Exploring a minibinder interface with a primase/polymerase-like protein

The target is a bifunctional DNA primase/polymerase-like protein from Micromonosporaceae, and the sequence used here may be one domain of it. Its binding site combines a helical face bearing leucines and arginines with neighbouring strands and proline-rich loops.

Target sequence: MQWTSRQPFVPPSILDRALLRRAALRYAAHGWAVTPGAYLTGDRFDCGRPDCAITGCHPALDSWAATAGDDPARIAAWWRRRPYTVLLTTGDAFDVLEVPAALGARGPGAGPVAVTADGRWMFLVRPGSPLRPELEHRLDVVRHGAGSWIPAPPTRLPEGPVRWEVSPGRVQWRLPDSGEVQERLATALGSSRPAGPVLVPRQLSRRAA

Starting minibinder, 68 residues: MDEDEDLSDEEIFDYLLQILYRAEDRGGGKEAIEEAIRQIKKLLRKNPSKSMRKFLEGAIKELEKMKR

Structure prediction before any mutation:
Amino acid sequence: MQWTSRQPFVPPSILDRALLRRAALRYAAHGWAVTPGAYLTGDRFDCGRPDCAITGCHPALDSWAATAGDDPARIAAWWRRRPYTVLLTTGDAFDVLEVPAALGARGPGAGPVAVTADGRWMFLVRPGSPLRPELEHRLDVVRHGAGSWIPAPPTRLPEGPVRWEVSPGRVQWRLPDSGEVQERLATALGSSRPAGPVLVPRQLSRRAA
Amino acid sequence: MDEDEDLSDEEIFDYLLQILYRAEDRGGGKEAIEEAIRQIKKLLRKNPSKSMRKFLEGAIKELEKMKR
């Protein structure tokens, strides 16, 4: 089976760190708050803290909520020697609506959209709006606001790279209204089958961070 | 890639990521890496900044190592 490998092309660590660092600086240049996340070695995340029980993607710094930001000197220092995952904190510049692939593929392309290799679609939207009841009832839809974060391209997760489906540059870094995006997603939900399986521990790990 | 357009460093970086992802999607073998290198060389002709030029040249060097 020629489609069984999820990561047949793994860049050298020097190139990977350089891509991550440059991407982090790019996000920061547009006012998006960045924090380093645990980096992937094989199929396991390492944050460098002793006795850390978190095995999935998570912020590497205990102080991440207080130190996340857009200062280029600090970001450059964080990525100097380690290929930390690039995490964007939510609740300030934007919120993220994380949805399953079946729903996300029918969502709008008006703002940035990132997708994980295992099919989680992440819509970046203006912050502050709570989930509509139709979406809030689902276990497979998550709103990331204050106190949360997302992995951002070109971060690699065990299942593969996080990619932009709609890059921020293509929409001139504009963020759409959350209510409008949610209305489109709720309409798509009403015309499709019920939600898929309950979300796996990876999502719970991100929420606990 | 249009010869008549200058690209910003941001646009060049986006194209670089697309090139690398396409090589991965094609299985990351020698031929896919060679095509990635060719495409990055096209980006070098789009008048990148000194910093981006050095970055692209480094990426080519690392990809050449992977062909072995």

The binder meets this site mainly through its first and third helices. All structures and binding effects here are computed estimates that still need experimental testing. Each variant is made from, and compared with, the current lead, meaning the best design so far.

Is the target predicted to be bound less tightly after the binder mutation E24W?

Result: No, more tightly. In the first helix, binder E24 rests against target F9 and P161 and forms a salt bridge with target R156. Tryptophan gives up the bridge but keeps both packing partners, while binder M66 loses touch with target P11. A broad aromatic ring probably suits these nonpolar neighbours well enough to outweigh the lost charge pair. E24W is carried forward.

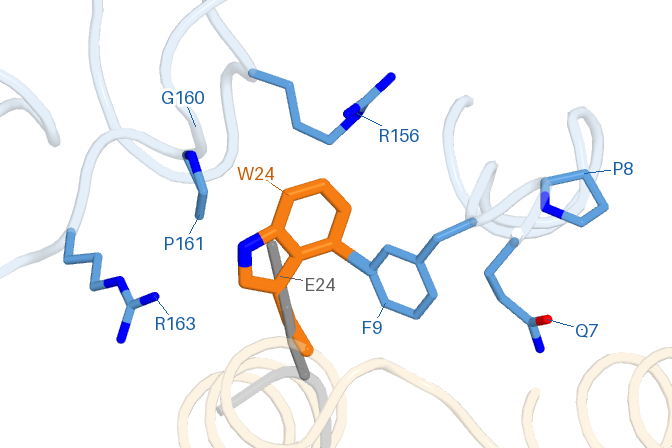
E24W near target F9, R156 and P161, with the old side chain in gray, the new one in orange and target residues in blue. Here and below, any dashes link polar atoms that lie close in one sampled model; some don't hold up in repeat predictions, and the text doesn't count them.

How does the F13R variant bind the target compared with the current lead?

Result: It is predicted to bind far more weakly. Binder F13, in the first helix, lies against target L19, R22 and A23. With arginine there, no reliable bound arrangement emerges, so its contacts are unknown. A plausible cause is that a nonpolar ring gives way to a positive charge beside target R22 and R26. The lead keeps F13.

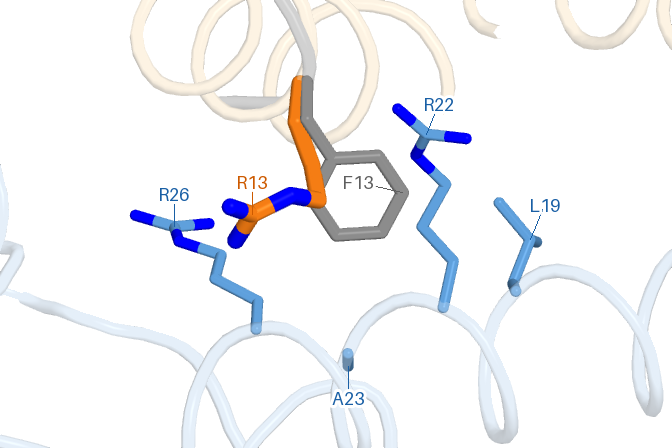
F13R laid onto the earlier design's pose, beside target L19, R22, A23 and R26.

Is the Y21E variant better, worse or the same as the current lead for binding the target?

Result: Worse, by prediction. Binder Y21, also in the first helix, sits against target P161 and R163 and hydrogen bonds to the backbone of target V162. Glutamate retains only the packing against R163 and forms no salt bridge with it. This patch appears to value a ring's flat surface over an opposite charge. The mutation is dropped.

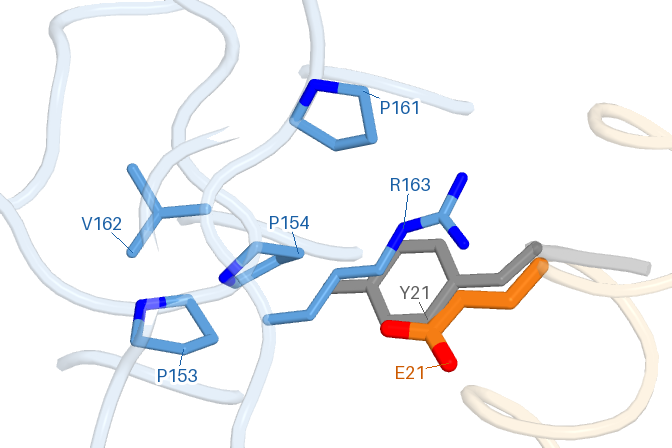
Y21E with target P154, P161, V162 and R163.

If the budget covers only variants expected to improve binding, does L17A qualify?

Result: It doesn't; predicted binding falls sharply. Binder L17 reaches from the first helix to target P154, whereas alanine only grazes that proline and target L19. New contacts from binder L16 to target L19 and binder Y21 to target P154 do not compensate. The short methyl group probably leaves a nonpolar space underfilled, and L17 stays.

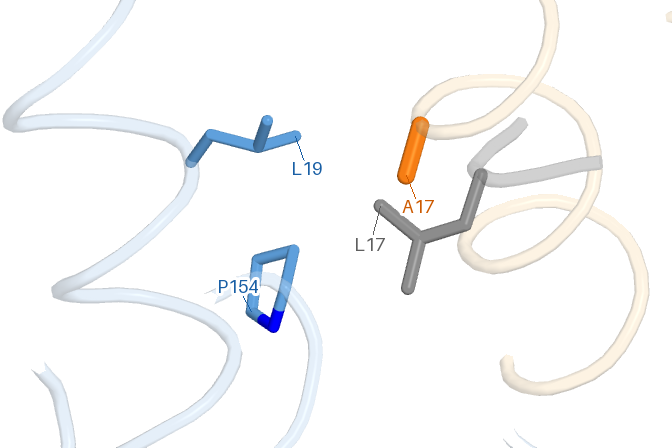
L17A with target L19 and P154.

What consequence does F13L have for binding to the target?

Result: Modelled binding becomes much weaker. Leucine keeps the hydrophobic character of binder F13, which covers target L19, R22 and A23, yet the variant cannot be placed on the target with confidence. Taken with F13R, this suggests that the ring's size and flat shape matter along with its lack of charge. The lead is unchanged.

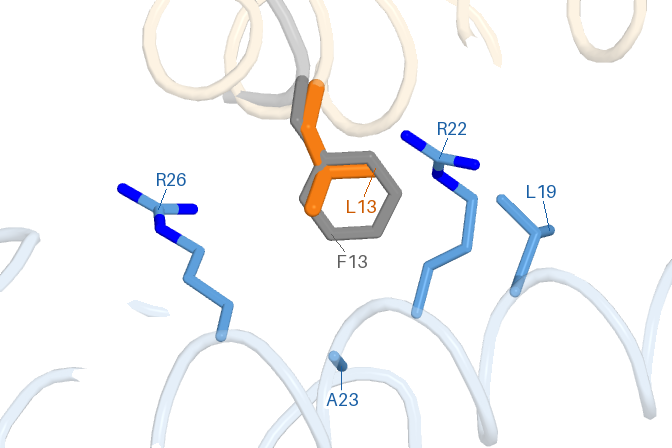
F13L with target L19, R22, A23 and R26.

How would L16A change the binder's engagement with the target?

Result: It is expected to weaken engagement greatly. Binder L16, in the first helix, only brushes target L19, and alanine makes no consistent target contact. So small a difference does not explain the loss. Leucine might support the binder's own helical packing, but that is conjecture. L16 is retained.

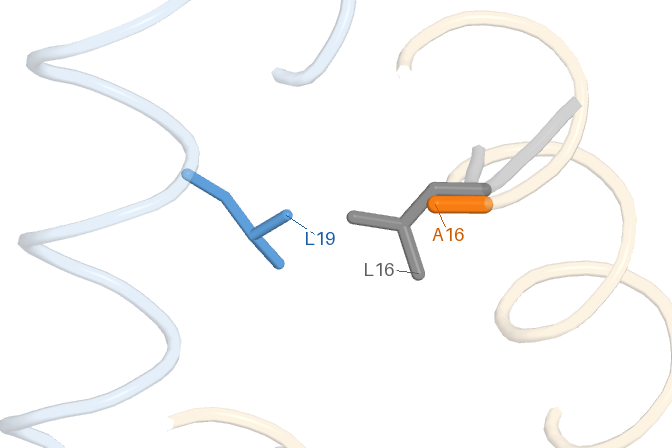
L16A beside target L19.

Will the target be bound less tightly after Y21R?

Result: Yes, far less tightly in the prediction. The ring of binder Y21 lies on target P161 and R163, and replacing it with arginine leaves no dependable picture of the complex. Repulsion from target R163 may add to the cost of losing the ring, which would fit the milder setback with glutamate. Y21 remains in place.

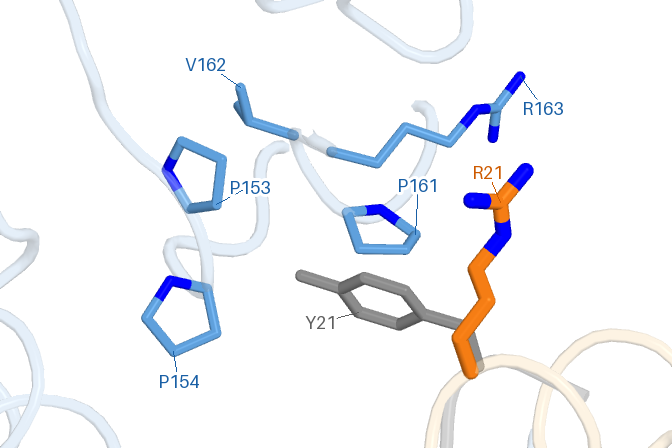
Y21R with target P154, P161, V162 and R163.

How does the G27Y variant bind compared with the current lead?

Result: It is predicted to bind about as well. Binder G27 sits in a loop, skimming target W3, Q7 and F9. Tyrosine reaches further and settles against target R6, Q7 and P8. This stretch near the start of the target chain may be too mobile or exposed to reward the added packing. The lead keeps its glycine.

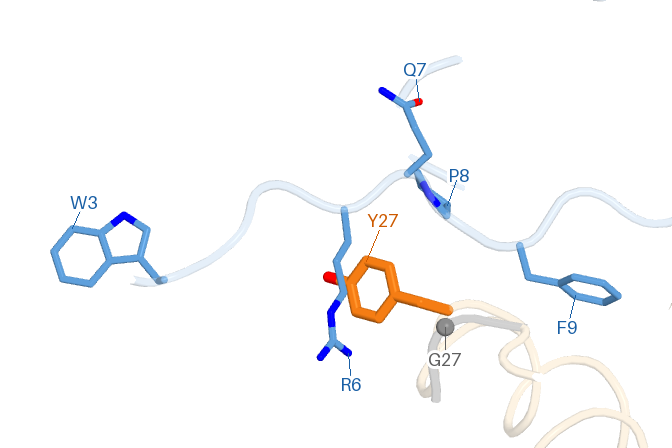
G27Y with target W3, R6, Q7, P8 and F9.

For binding the target, is F13E better, worse or the same as the current lead?

Result: Far worse, as computed. Glutamate forms salt bridges with target R22 and R26 and still leans on R22, but loses the ring's contacts with target L19 and A23. Elsewhere, binder S51, E62 and L63 lose contacts with target R22, I14 and L15 respectively, while binder F55 gains one with target L15. Even complementary charge seems unable to replace aromatic packing here, so F13 stays.

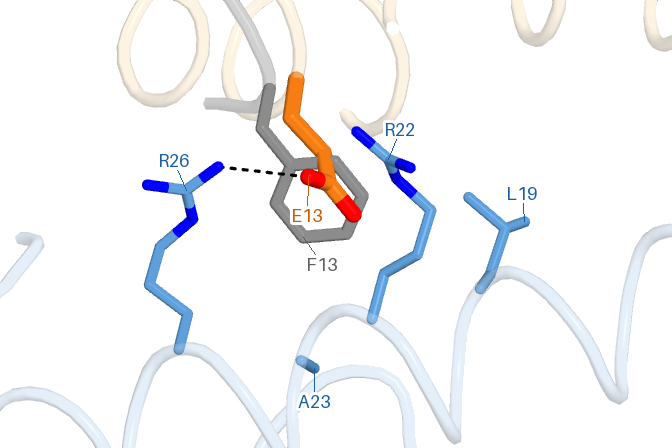
F13E with target L19, R22, A23 and R26.

Does Y21F qualify for a budget reserved for improved binding?

Result: It doesn't; predicted binding is essentially flat. Without the hydroxyl, binder residue 21 cannot hydrogen bond to the backbone of target V162, but its ring still meets target P161 and R163 and now also P154. Alongside the glutamate and arginine variants, this points to the ring as the important feature. The lead retains tyrosine.

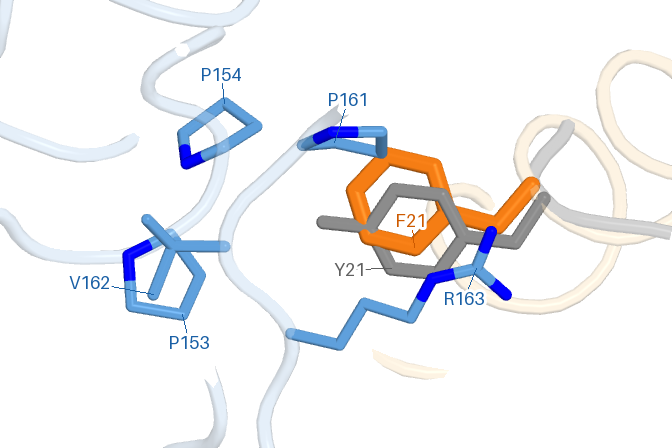
Y21F with target P154, P161, V162 and R163.

What does E10D do to binding between binder and target?

Result: Predicted binding becomes stronger. In the current lead, binder E10 of the first helix touches and hydrogen bonds to target H30 and W173. Aspartate keeps the W173 interactions and exchanges H30 for a salt bridge with target R26, while binder W24 loses contact with target P161. The shorter side chain seems to place the same negative charge more usefully. E10D joins E24W in the lead.

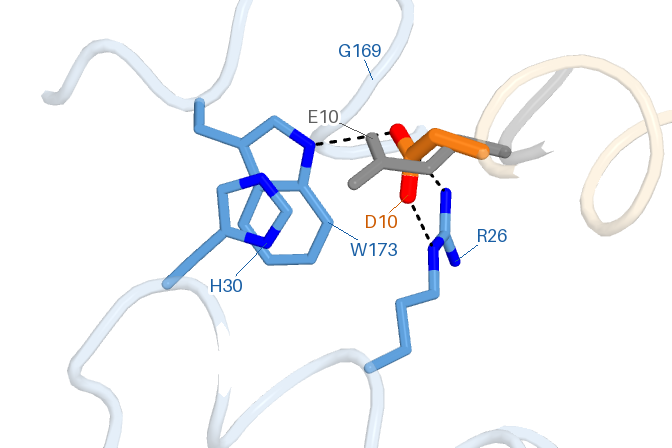
E10D with target R26, H30 and W173.

How would S51D alter engagement with the target?

Result: It leaves modelled engagement about the same. Binder S51, in the third helix, hydrogen bonds to target R22, and aspartate turns this into a salt bridge. Charged groups must shed some water to pair, a cost that may cancel the added attraction. The mutation is not kept.

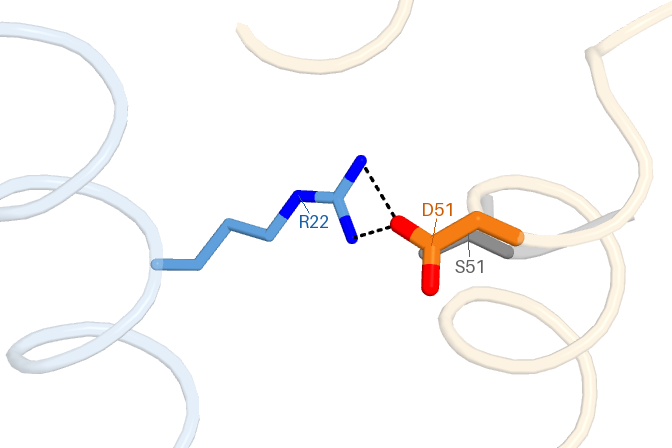
S51D beside target R22.

Should we expect the target to be bound less tightly after W24T?

Result: Yes, weaker binding is predicted. Binder W24 now rests on target F9 and P11. Threonine keeps contact with F9 and hydrogen bonds to its backbone but loses P11, and binder L63 also comes against target F9. As with the original glutamate, a smaller polar side chain appears to serve this nonpolar loop surface less well. W24 stays.

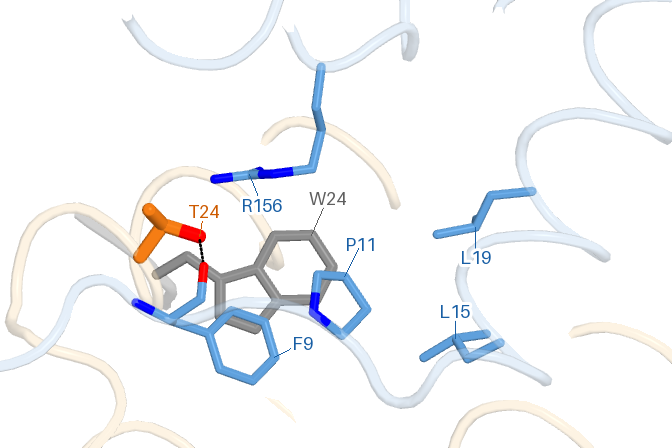
W24T with target F9, P11 and L15.

How does the A59V variant bind the target relative to the current lead?

Result: It is computed to bind more tightly. Binder A59, in the third helix, scarcely reaches target L15. Valine makes proper contact with that leucine, while binder E62 ceases to. The extra methyl groups probably fill a small gap and give the leucine a more suitable, nonpolar partner. The lead now carries E10D+E24W+A59V.

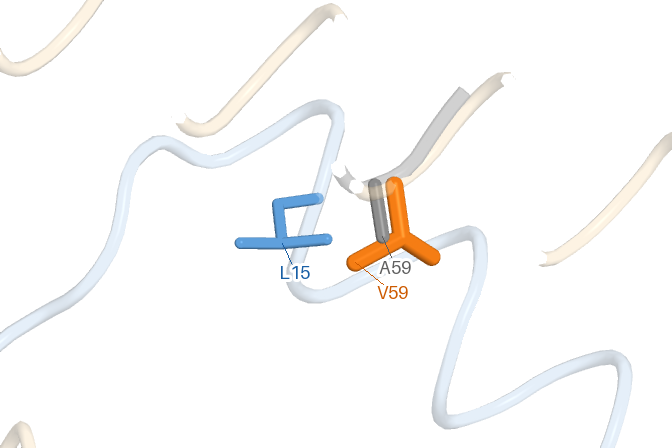
A59V beside target L15.

Is D25V better, worse or the same for binding when set against the current lead?

Result: Much worse, according to the prediction. Binder D25, in the first helix, forms a salt bridge with target R163, whereas valine merely grazes target T4. Binder Y21 also loses its hydrogen bond to target V162, binder W24 shifts from target P11 and L15 to G160 and P161, and binder E62 regains target L15. The bridge may hold this end of the helix in position, though valine's poor fit to helices could contribute. D25 is kept.

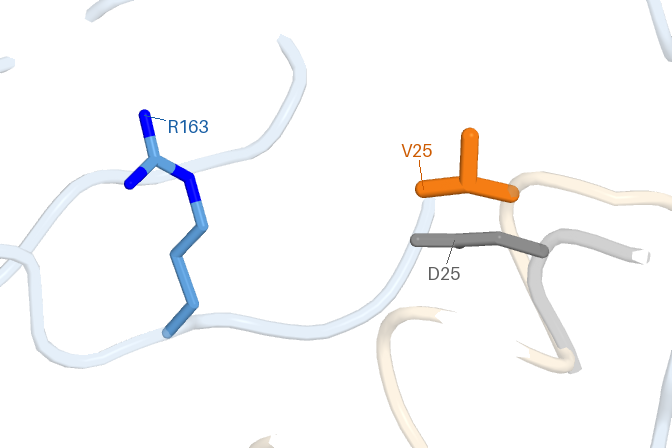
D25V beside target R163.

With funds only for variants that improve binding, does V59W make the cut?

Result: It doesn't; expected binding drops steeply. Binder V59 touches target L15, and tryptophan extends to target L19 as well. Binder F13 and L17 also gain contact with target L19, but binder W24 loses target L15, and binder E62 moves from target I14 to L15. The bulky ring probably crowds a space that valine fits, disturbing its neighbours. The lead keeps V59.

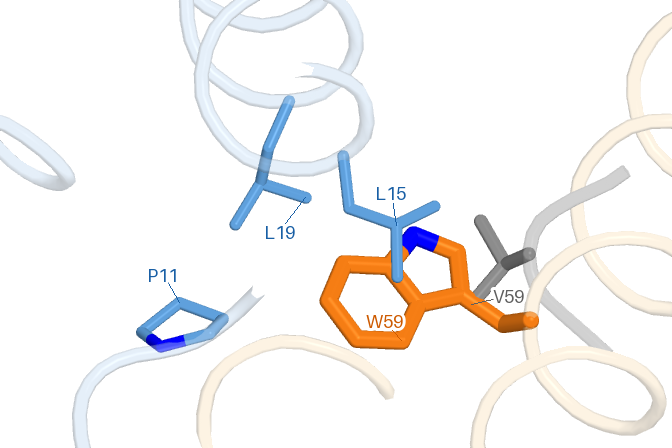
V59W with target P11, L15 and L19.

What consequence does S51D have for binding now that the lead includes A59V?

Result: Little or none; predicted binding is about unchanged. Once again, the hydrogen bond from binder S51 to target R22 becomes a salt bridge. The valine further along the same helix does not appear to make that exchange more valuable, and serine stays.

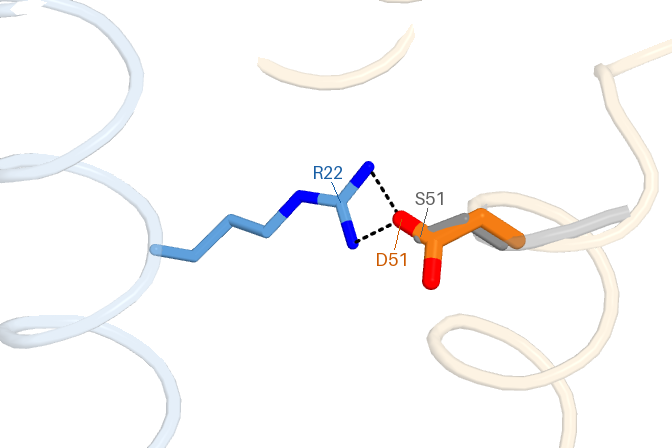
S51D in the design carrying A59V, beside target R22.

The best design overall is E10D+E24W+A59V. It is predicted to bind far better than the starting design, and its interface is modelled with confidence.

Final sequence: MDEDEDLSDDEIFDYLLQILYRAWDRGGGKEAIEEAIRQIKKLLRKNPSKSMRKFLEGVIKELEKMKR

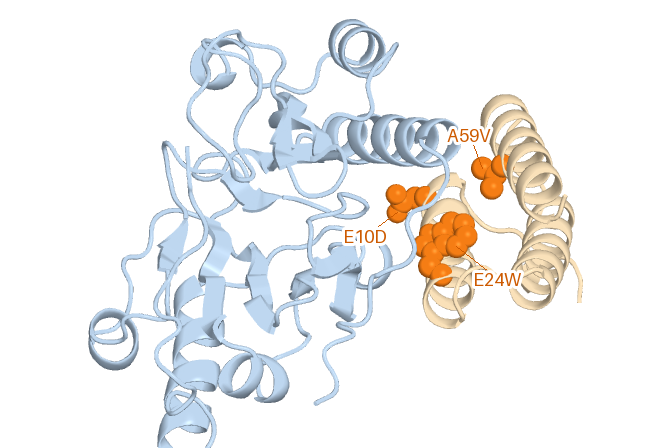
The whole final complex, with the target in pale blue, the binder in pale orange and side chains that differ from the start as orange spheres.

Against this target, the predictions favor a nonpolar binding face with carefully matched side chain sizes. On the binder's first helix, that means phenylalanine at 13 against target R22, A23 and R26, leucine at 17 against target P154, tyrosine or phenylalanine at 21 over target P161 and R163, and tryptophan at 24 against target F9, P11 and L15. Leucine at binder position 16 is also favored despite little direct contact. On the third helix, valine at 59 suits target L15. Binder L20, M52, F55 and M66 add further packing, though their importance is untested.

Around this face, the predictions favor aspartates at binder positions 10 and 25, paired with target R26 and R163 respectively. They are indifferent to aspartate at binder position 51 or tyrosine at 27, so an added contact need not be a gain. In the binder, they argue against losing the rings at 13, 21 or 24, trimming L16 or L17 to alanine, swapping the acid at 25 for valine, and putting a side chain as large as tryptophan at 59.